User: How does a helical binder fit a surface that mixes lysines and arginines with acidic groups and exposed aromatic rings? My target is a bacterial YdhG-like domain-containing protein.

Target sequence: MTHDWRVDRLDRIRELIKEAEPDVVEENKWRKPSNPDGVPTFSLDGLICTLEMYQGKVKLTFARGASIDDPDKLFNASLQAGVRRAIDLREDDELDPEAFKDLIRAAVKANRGK

Starting minibinder: HPSKEELEALEELNESVNETAYQIQDELDEIKEKYKKDKELKKKVEELKRIFQEEYVKTDIIIQALFAL

Predicted complex (target, then binder):
């Protein structure tokens, strides 16, 4: 079987985002020659996060990650960035579904100006 | 041919460039929305977004060429 585990992981992440916030809008943006289909973005009252496939991992980047509480320490990348934070997931990494959905809800709350 | 260590550094650079580009485009969109009643500012922001996108495409082409060494 030559199935790409990153595709399955992104599909699961899409499910979790929609479970946490059903009104989220997905849109592919920022097309470039090396990625002509663009980057999946998720928005509700502003950008929440993006999904990218890289060699050996998927990356979720949260636009307001630095201003979102992350009690379960899901953010593990872009930790030195001023405003964004990211989650790198390799094939054997697990993403806690309930913690992730809480993070999505917190990101939407941040967009709404709390 | 780049070493394994050089390829890892190039991958990190590529990711950082992409994340920065997305953040800039999103911030420009937020400025455009915040000041949407100012038609001159909206037009200038749209021009800046276009110019930035052109430079990002050039940067992407160079980075991908480095992976192909």
């Amino acid at each position: 079987m030559t199935h790409d585990w990153r595709v399955d992981r992104l599909d699961r992440i899409r499910e979790l985002i929609k479970e946490a916030e059903p009104d989220v809008v997905e849109e592919n943006k920022w097309r470039k020659p090396s990625n002509p289909d663009g980057v999946p973005t998720f928005s509700l009252d502003g950008l929440i996060c993006t999904l990218e496939m890289y060699q050996g991992k998927v990356k979720l980047t949260f636009a307001r990650g630095a201003s979102i509480d992350d009690p379960d320490k899901l953010f593990n990348a872009s930790l030195q960035a001023g405003v964004r934070r990211a989650i790198d997931l390799r094939e054997d990494d697990e993403l806690d579904p309930e913690a992730f959905k809480d993070l999505i809800r917190a990101a939407v709350k941040a967009n709404r100006g709390k | 041919h780049p070493s394994k260590e050089e390829l890892e550094a190039l991958e990190e650079l590529n990711e950082s460039v992409n994340e920065t580009a997305y953040q800039i485009q999103d911030e420009l969109d937020e400025i455009k929305e915040k000041y949407k009643k100012d038609k001159e500012l909206k037009k200038k922001v749209e021009e800046l977004k276009r110019i930035f996108q052109e430079e990002y495409v050039k940067t992407d082409i160079i980075i991908q060429a480095l992976f192909a060494l």

Expert: It has to accommodate the charges while covering the nonpolar patches. The binder's first helix crosses the target's strands, placing E15 by target K57 and K59, and Y22 against target W30. Its second helix follows the target loop from R31 to S34. All structures and binding outcomes here are computed, not measured.

User: Is E33R likely to gain or lose affinity?

Expert: Gain, by prediction, so this candidate becomes the incumbent, the design that later substitutions build on. Neither side chain at this first-helix position keeps steady contact with the target, and binder I61 leaves target P33. The contacts do not explain the gain.

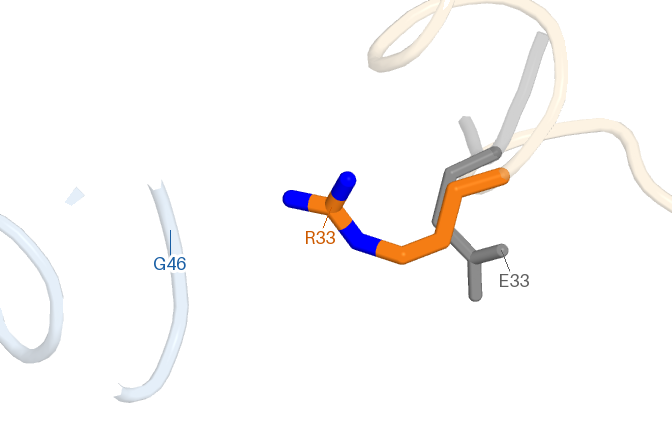
E33R near target G46, with the old side chain gray, the new one orange and target residues blue. Only one of the repeated predictions is pictured each time, with dashes for its possible hydrogen bonds; the discussion ignores those that don't recur across predictions.

User: Evaluate E15R/E19K/D60I: better binder, worse, or equivalent?

Expert: A far worse binder is predicted, with no reliable placement. In the incumbent, E15 pairs with target K57 and K59, E19 with target K59 and R84, and D60 with target K32. Removing these acids and adding positive charge probably sets the binder against a basic surface.

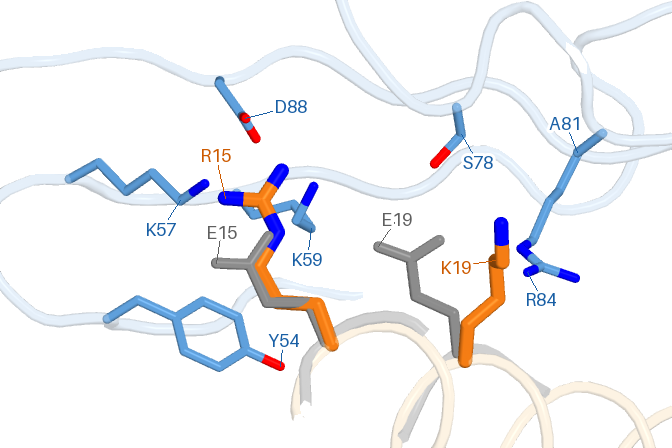
E19K and E15R laid onto the incumbent's pose, near target K57, K59 and R84.

User: Would I regret ordering N14D/A21V/Y22F?

Expert: No, predicted binding improves, and this becomes the incumbent. N14 only grazes target Y54, whereas D14 forms a salt bridge with target K32. F22 gives up tyrosine's hydrogen bond to target E52 but still rests against target W30, V39 and E52. Position 21 has no steady contact either way. Binder D26 also gains a bridge to target R64, though no single substitution can take the credit.

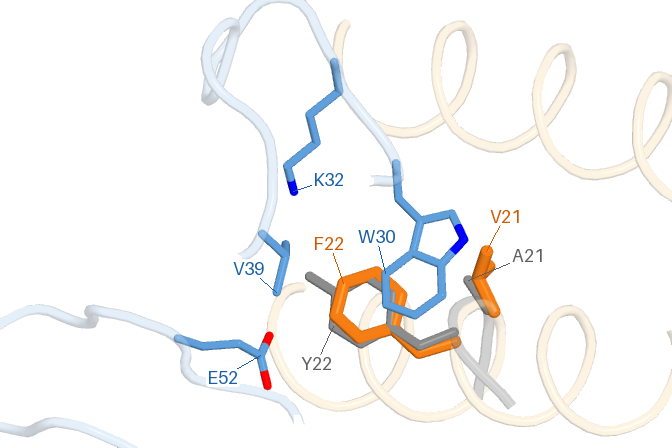
Y22F and A21V with target W30, K32, V39 and E52.

User: Does E15D/E19Y/V57T help or hurt?

Expert: It hurts predicted binding badly. The pose shifts, and the shorter D15 trades bridges to target K57 and K59 for one to R84, ending up near the target's acidic E52. Y19 spreads across target W30, L47 and T61, among others, while T57 keeps valine's contact with target P33. The tyrosine's broad contact apparently cannot compensate for the rearrangement.

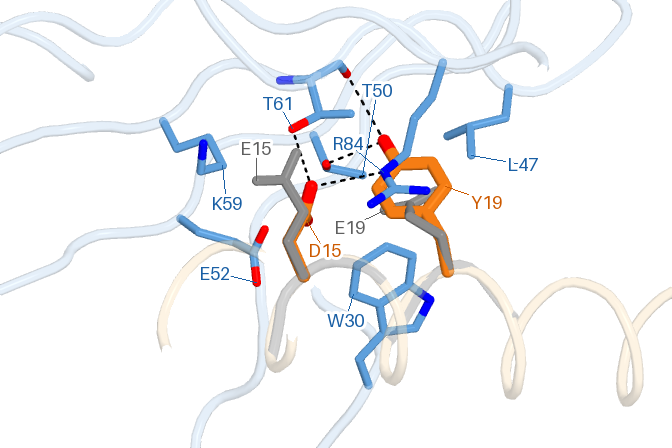
E19Y and E15D near target W30, E52, K59 and R84, with the old binder laid onto the new pose.

User: Would N18D tighten or loosen the grip?

Expert: Neither is expected, so N18 stays. Its hydrogen bond to target K32 becomes a salt bridge, and the bond to target Y54 persists. With binder D14 already beside that lysine, another acid may add little.

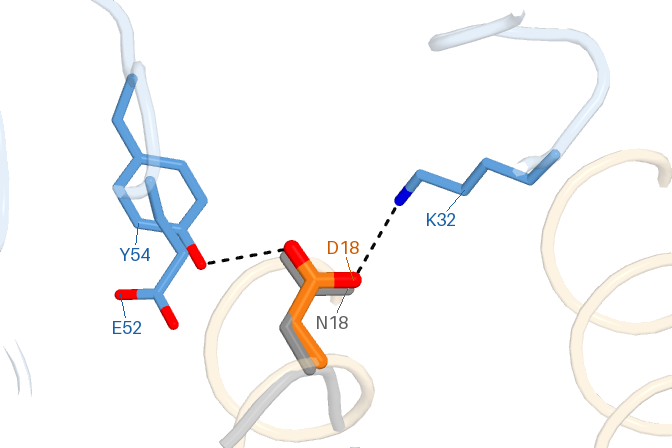
N18D with target K32, E52 and Y54.

User: Assess E15Y/Q25F/Q64N for a gain or loss of affinity.

Expert: A large loss is predicted. Y15 still lies against target Y54 and K59 but cannot form glutamate's salt bridges. F25 keeps contact with target W30, and the shorter N64 hardly reaches target S34. Lost charge pairing is a plausible cause, although it is not isolated here.

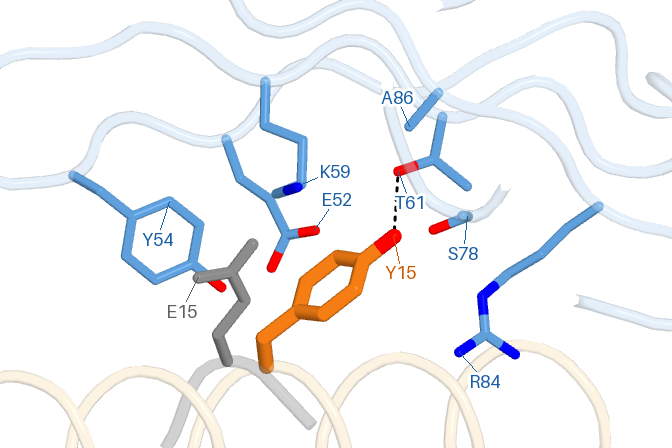
E15Y among target E52, Y54, K59 and T61.

User: Is Q23Y/Q25W/V57G better, worse, or equivalent?

Expert: Far worse, as modelled. Y23 leans on target R84 without glutamine's hydrogen bond, W25 remains against target W30, and G57 nearly loses target P33. Binder D26 also loses its bridge to target R64. Glycine may destabilize the second helix, and the large rings may fit poorly.

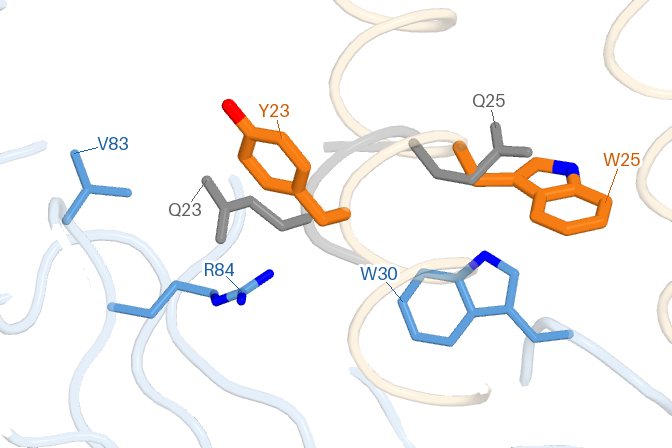
Q23Y and Q25W with target W30, V83 and R84.

User: Is E11Y/E19Q/F52V something I'd regret ordering?

Expert: No, it improves computed binding, and all three substitutions carry forward. Y11 settles against target Q55, which E11 only brushes. By this stage E19 sits near the negative charge of target E52; neutral Q19 hydrogen-bonds to that residue and makes a backbone hydrogen bond with target R84. Relief of repulsion may contribute. Binder position 52 has no steady target contact before or after.

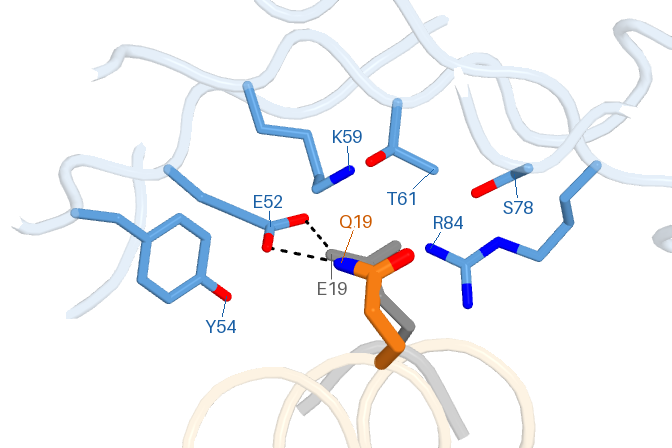
E19Q with target E52, T61 and R84.

User: Does Q64L help or hurt?

Expert: Neither, by prediction, and the incumbent stands. Glutamine at this second-helix position touches target S34, and leucine reaches target P33 as well. The extra nonpolar contact seems to be worth little.

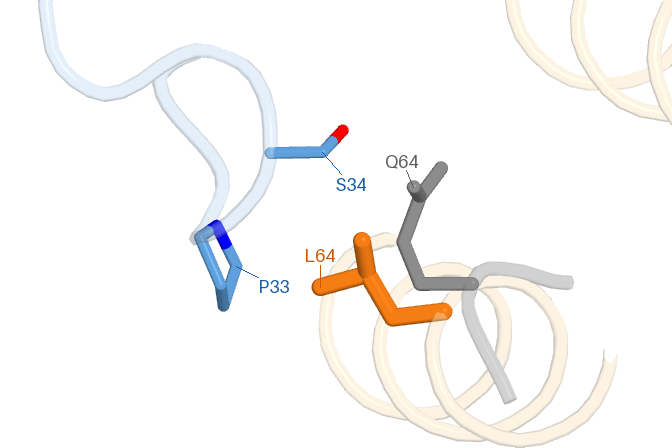
Q64L beside target P33 and S34.

User: Would S16A/Q25M/L41I tighten or loosen the hold?

Expert: The modelled hold is about the same, so none is kept. M25 lies on target W30 just as glutamine does, while binder positions 16 and 41 make no lasting target contact. A greasier neighbor for the tryptophan brings no evident benefit in this combination.

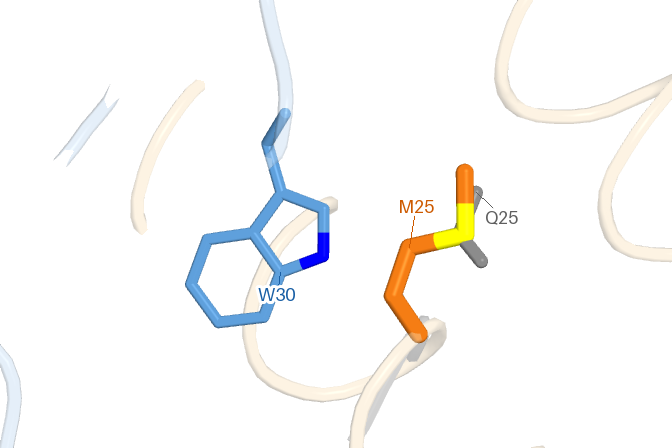
Q25M beside target W30.

User: Is E15D/N18D/F22Y likely to gain or lose affinity?

Expert: It is predicted to lose a great deal. D15 keeps the bridge to target K59 but not to K57. D18 pairs with target K32 while sitting near the like charge of target E52, to which Y22 donates a hydrogen bond. Since N18D alone changes little in an earlier incumbent, the shortened acid at position 15 is a suspect.

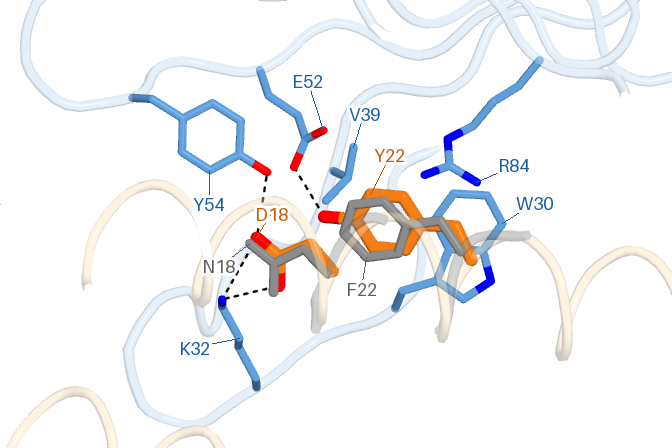
F22Y and N18D with target W30, K32, E52 and Y54.

User: Evaluate E15R/E30D/D60V against the incumbent.

Expert: It is a far worse binder in the prediction, which finds no dependable pose. The incumbent's E15 and D60 pair with target lysines, and its E30 with target R64. Arginine reverses the charge at 15, and valine cannot supply D60's charge or its hydrogen bonds to target S34; either could matter.

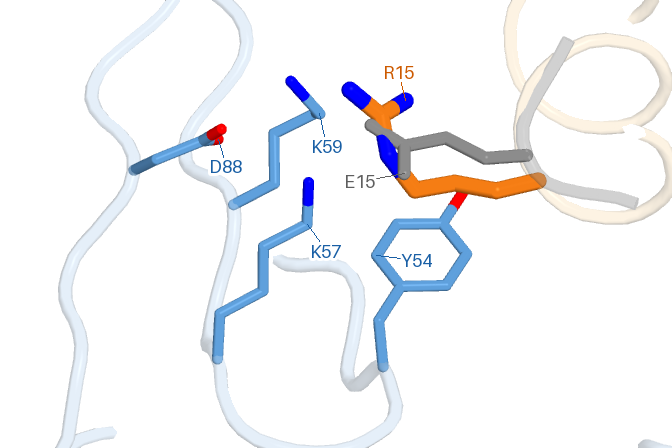
E15R laid onto the incumbent's pose, near target Y54, K57, K59 and D88.

User: Would I regret E30Q, binding-wise?

Expert: Not really; predicted binding is essentially unchanged, and E30 stays. Its salt bridge with target R64 gives way to glancing contact with target R64 and K114. That bridge appears dispensable, perhaps because water competes for both charges.

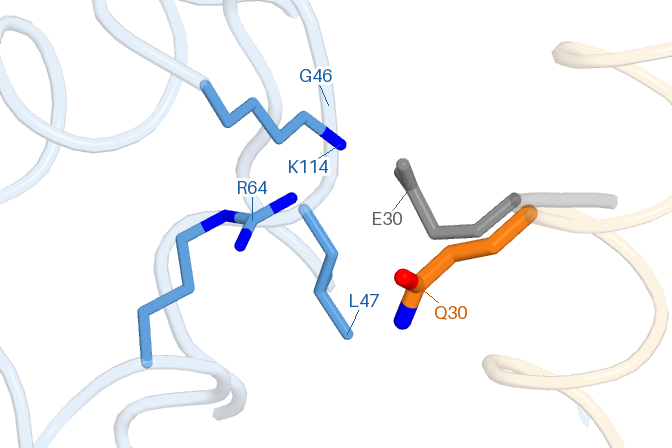
E30Q with target L47, R64 and K114.

User: Does E15R/F22L/E30K help or hurt?

Expert: It is expected to hurt severely. The binder shifts, with R15 pairing with target E52 but lying near positive K59. L22 keeps target W30 and reaches K29, losing the ring's contacts with V39 and E52. K30 faces target R64. Repulsion and poorer packing may both contribute.

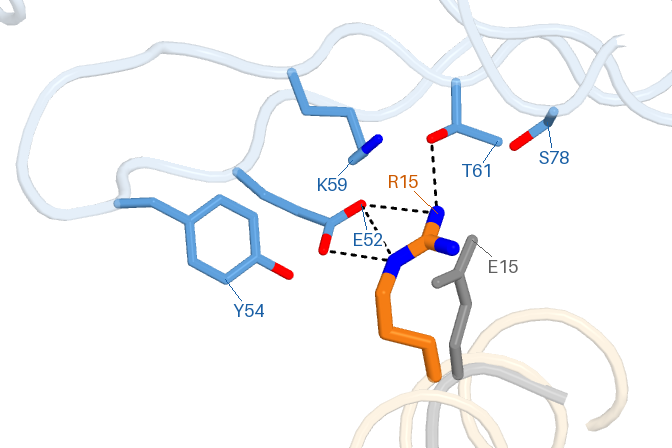
E15R near target E52, Y54 and K59, with the old binder laid onto the new pose.

User: Would E15Q/E30S/D60W tighten or loosen the grip?

Expert: Loosen it greatly, by prediction, leaving no trustworthy pose. The candidate removes the acids that pair with target K57, K59, R64 and K32. Tryptophan is also probably too bulky for the place where binder D60 nestles against the target loop.

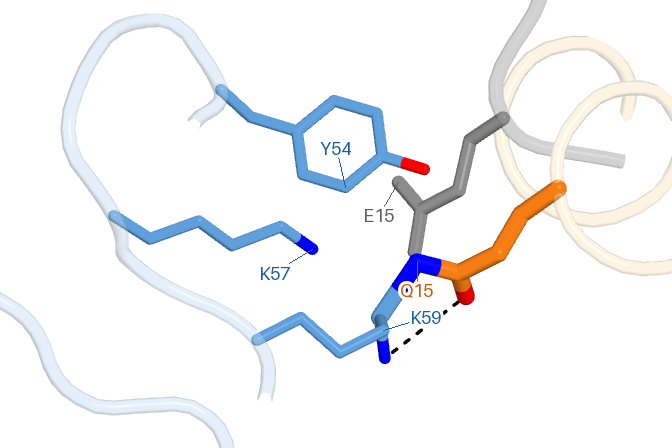
E15Q with target Y54, K57 and K59.

User: Assess F22Y alone: is affinity likely to rise or fall?

Expert: Likely neither; computed affinity holds, and F22 remains. Both rings contact target W30, V39 and E52. The hydroxyl's bond to E52 may only repay the cost of shedding water. This points further toward E15D as the trouble in E15D/N18D/F22Y, though the substitutions could interact.

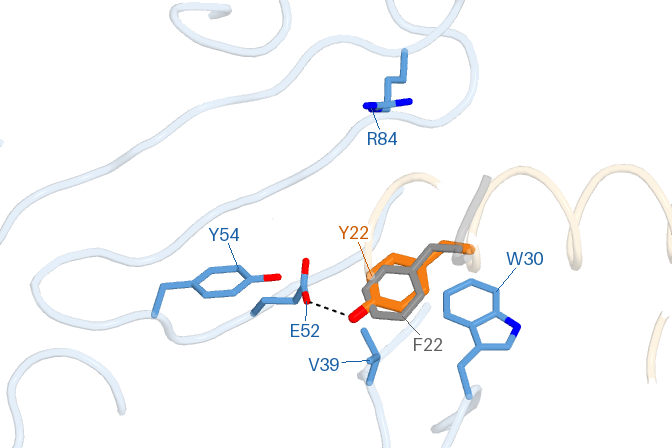
F22Y with target W30, V39 and E52.

User: Is Q25P a better binder, worse, or equivalent?

Expert: Worse, as predicted. P25 still touches target W30, but binder N18 loses its hydrogen bond to target K32, and binder Q53 its bond to the backbone of target R31. Proline lacks the amide hydrogen a helix needs, so it probably distorts the first helix.

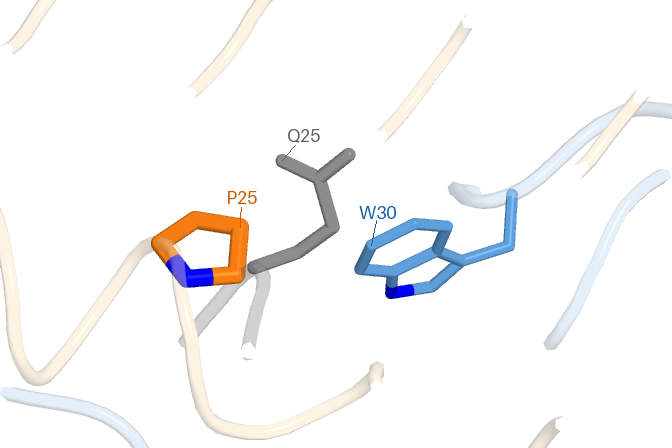
Q25P beside target W30.

User: Is E30D an order I'd regret?

Expert: Not really; modelled binding stays level, and the incumbent is retained. The shorter acid scarcely reaches target R64 and loses the salt bridge. As with E30Q, that pairing seems to contribute little.

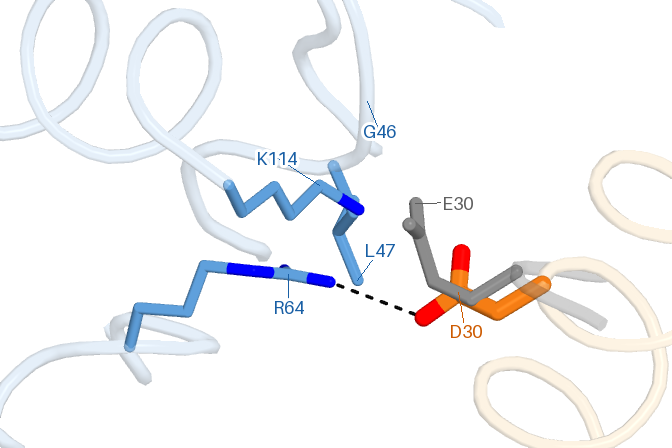
E30D with target L47, R64 and K114.

User: Does Y56T help or hurt?

Expert: It hurts predicted binding. On the second helix, Y56 lies against target W30 and K32 and hydrogen-bonds to the W30 backbone. Threonine retains only the K32 contact, presumably because it is too short to span the loop.

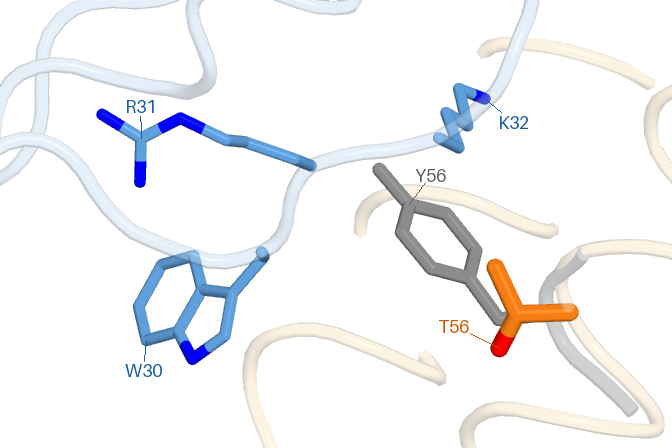
Y56T with target W30, R31 and K32.

User: Which design comes out best, and what does this target want?

Expert: The best carries E11Y/N14D/E19Q/A21V/Y22F/E33R/F52V. It is predicted to bind far better than the start, with a confidently modelled interface.

Final sequence: HPSKEELEALYELDESVNQTVFQIQDELDEIKRKYKKDKELKKKVEELKRIVQEEYVKTDIIIQALFAL

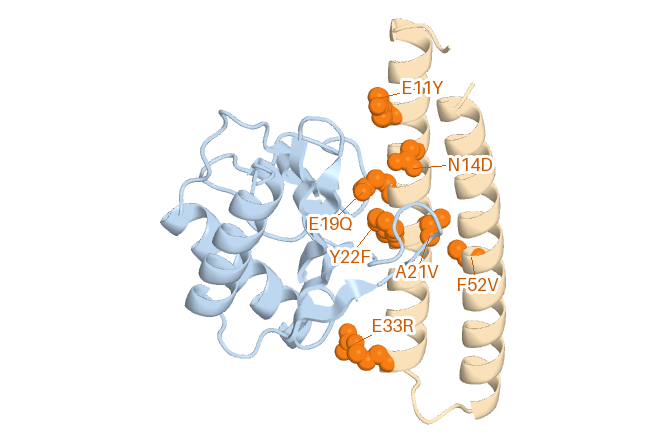
The final complex, with the target pale blue, the binder pale orange and side chains that differ from the start as orange spheres.

The predictions favor glutamate at binder position 15, long enough to reach target K57 and K59, and aspartate at 60, engaging target K32 and S34. Neither is changed alone, but every candidate replacing E15 fares far worse, and those also replacing D60 lose a reliable pose.

Around target W30, they favor phenylalanine or tyrosine at binder position 22 and tyrosine at 56. Binder Y11, D14 and neutral Q19 belong to improved candidates, although their individual contributions are unresolved, and R33 helps for no evident reason. Binder positions 18, 30 and 64 tolerate the single substitutions tried.

The predictions argue against positive charge facing the target's lysines, shortening or neutralizing binder E15, hydrophobic replacements for D60, trimming Y56, and putting proline into the first helix.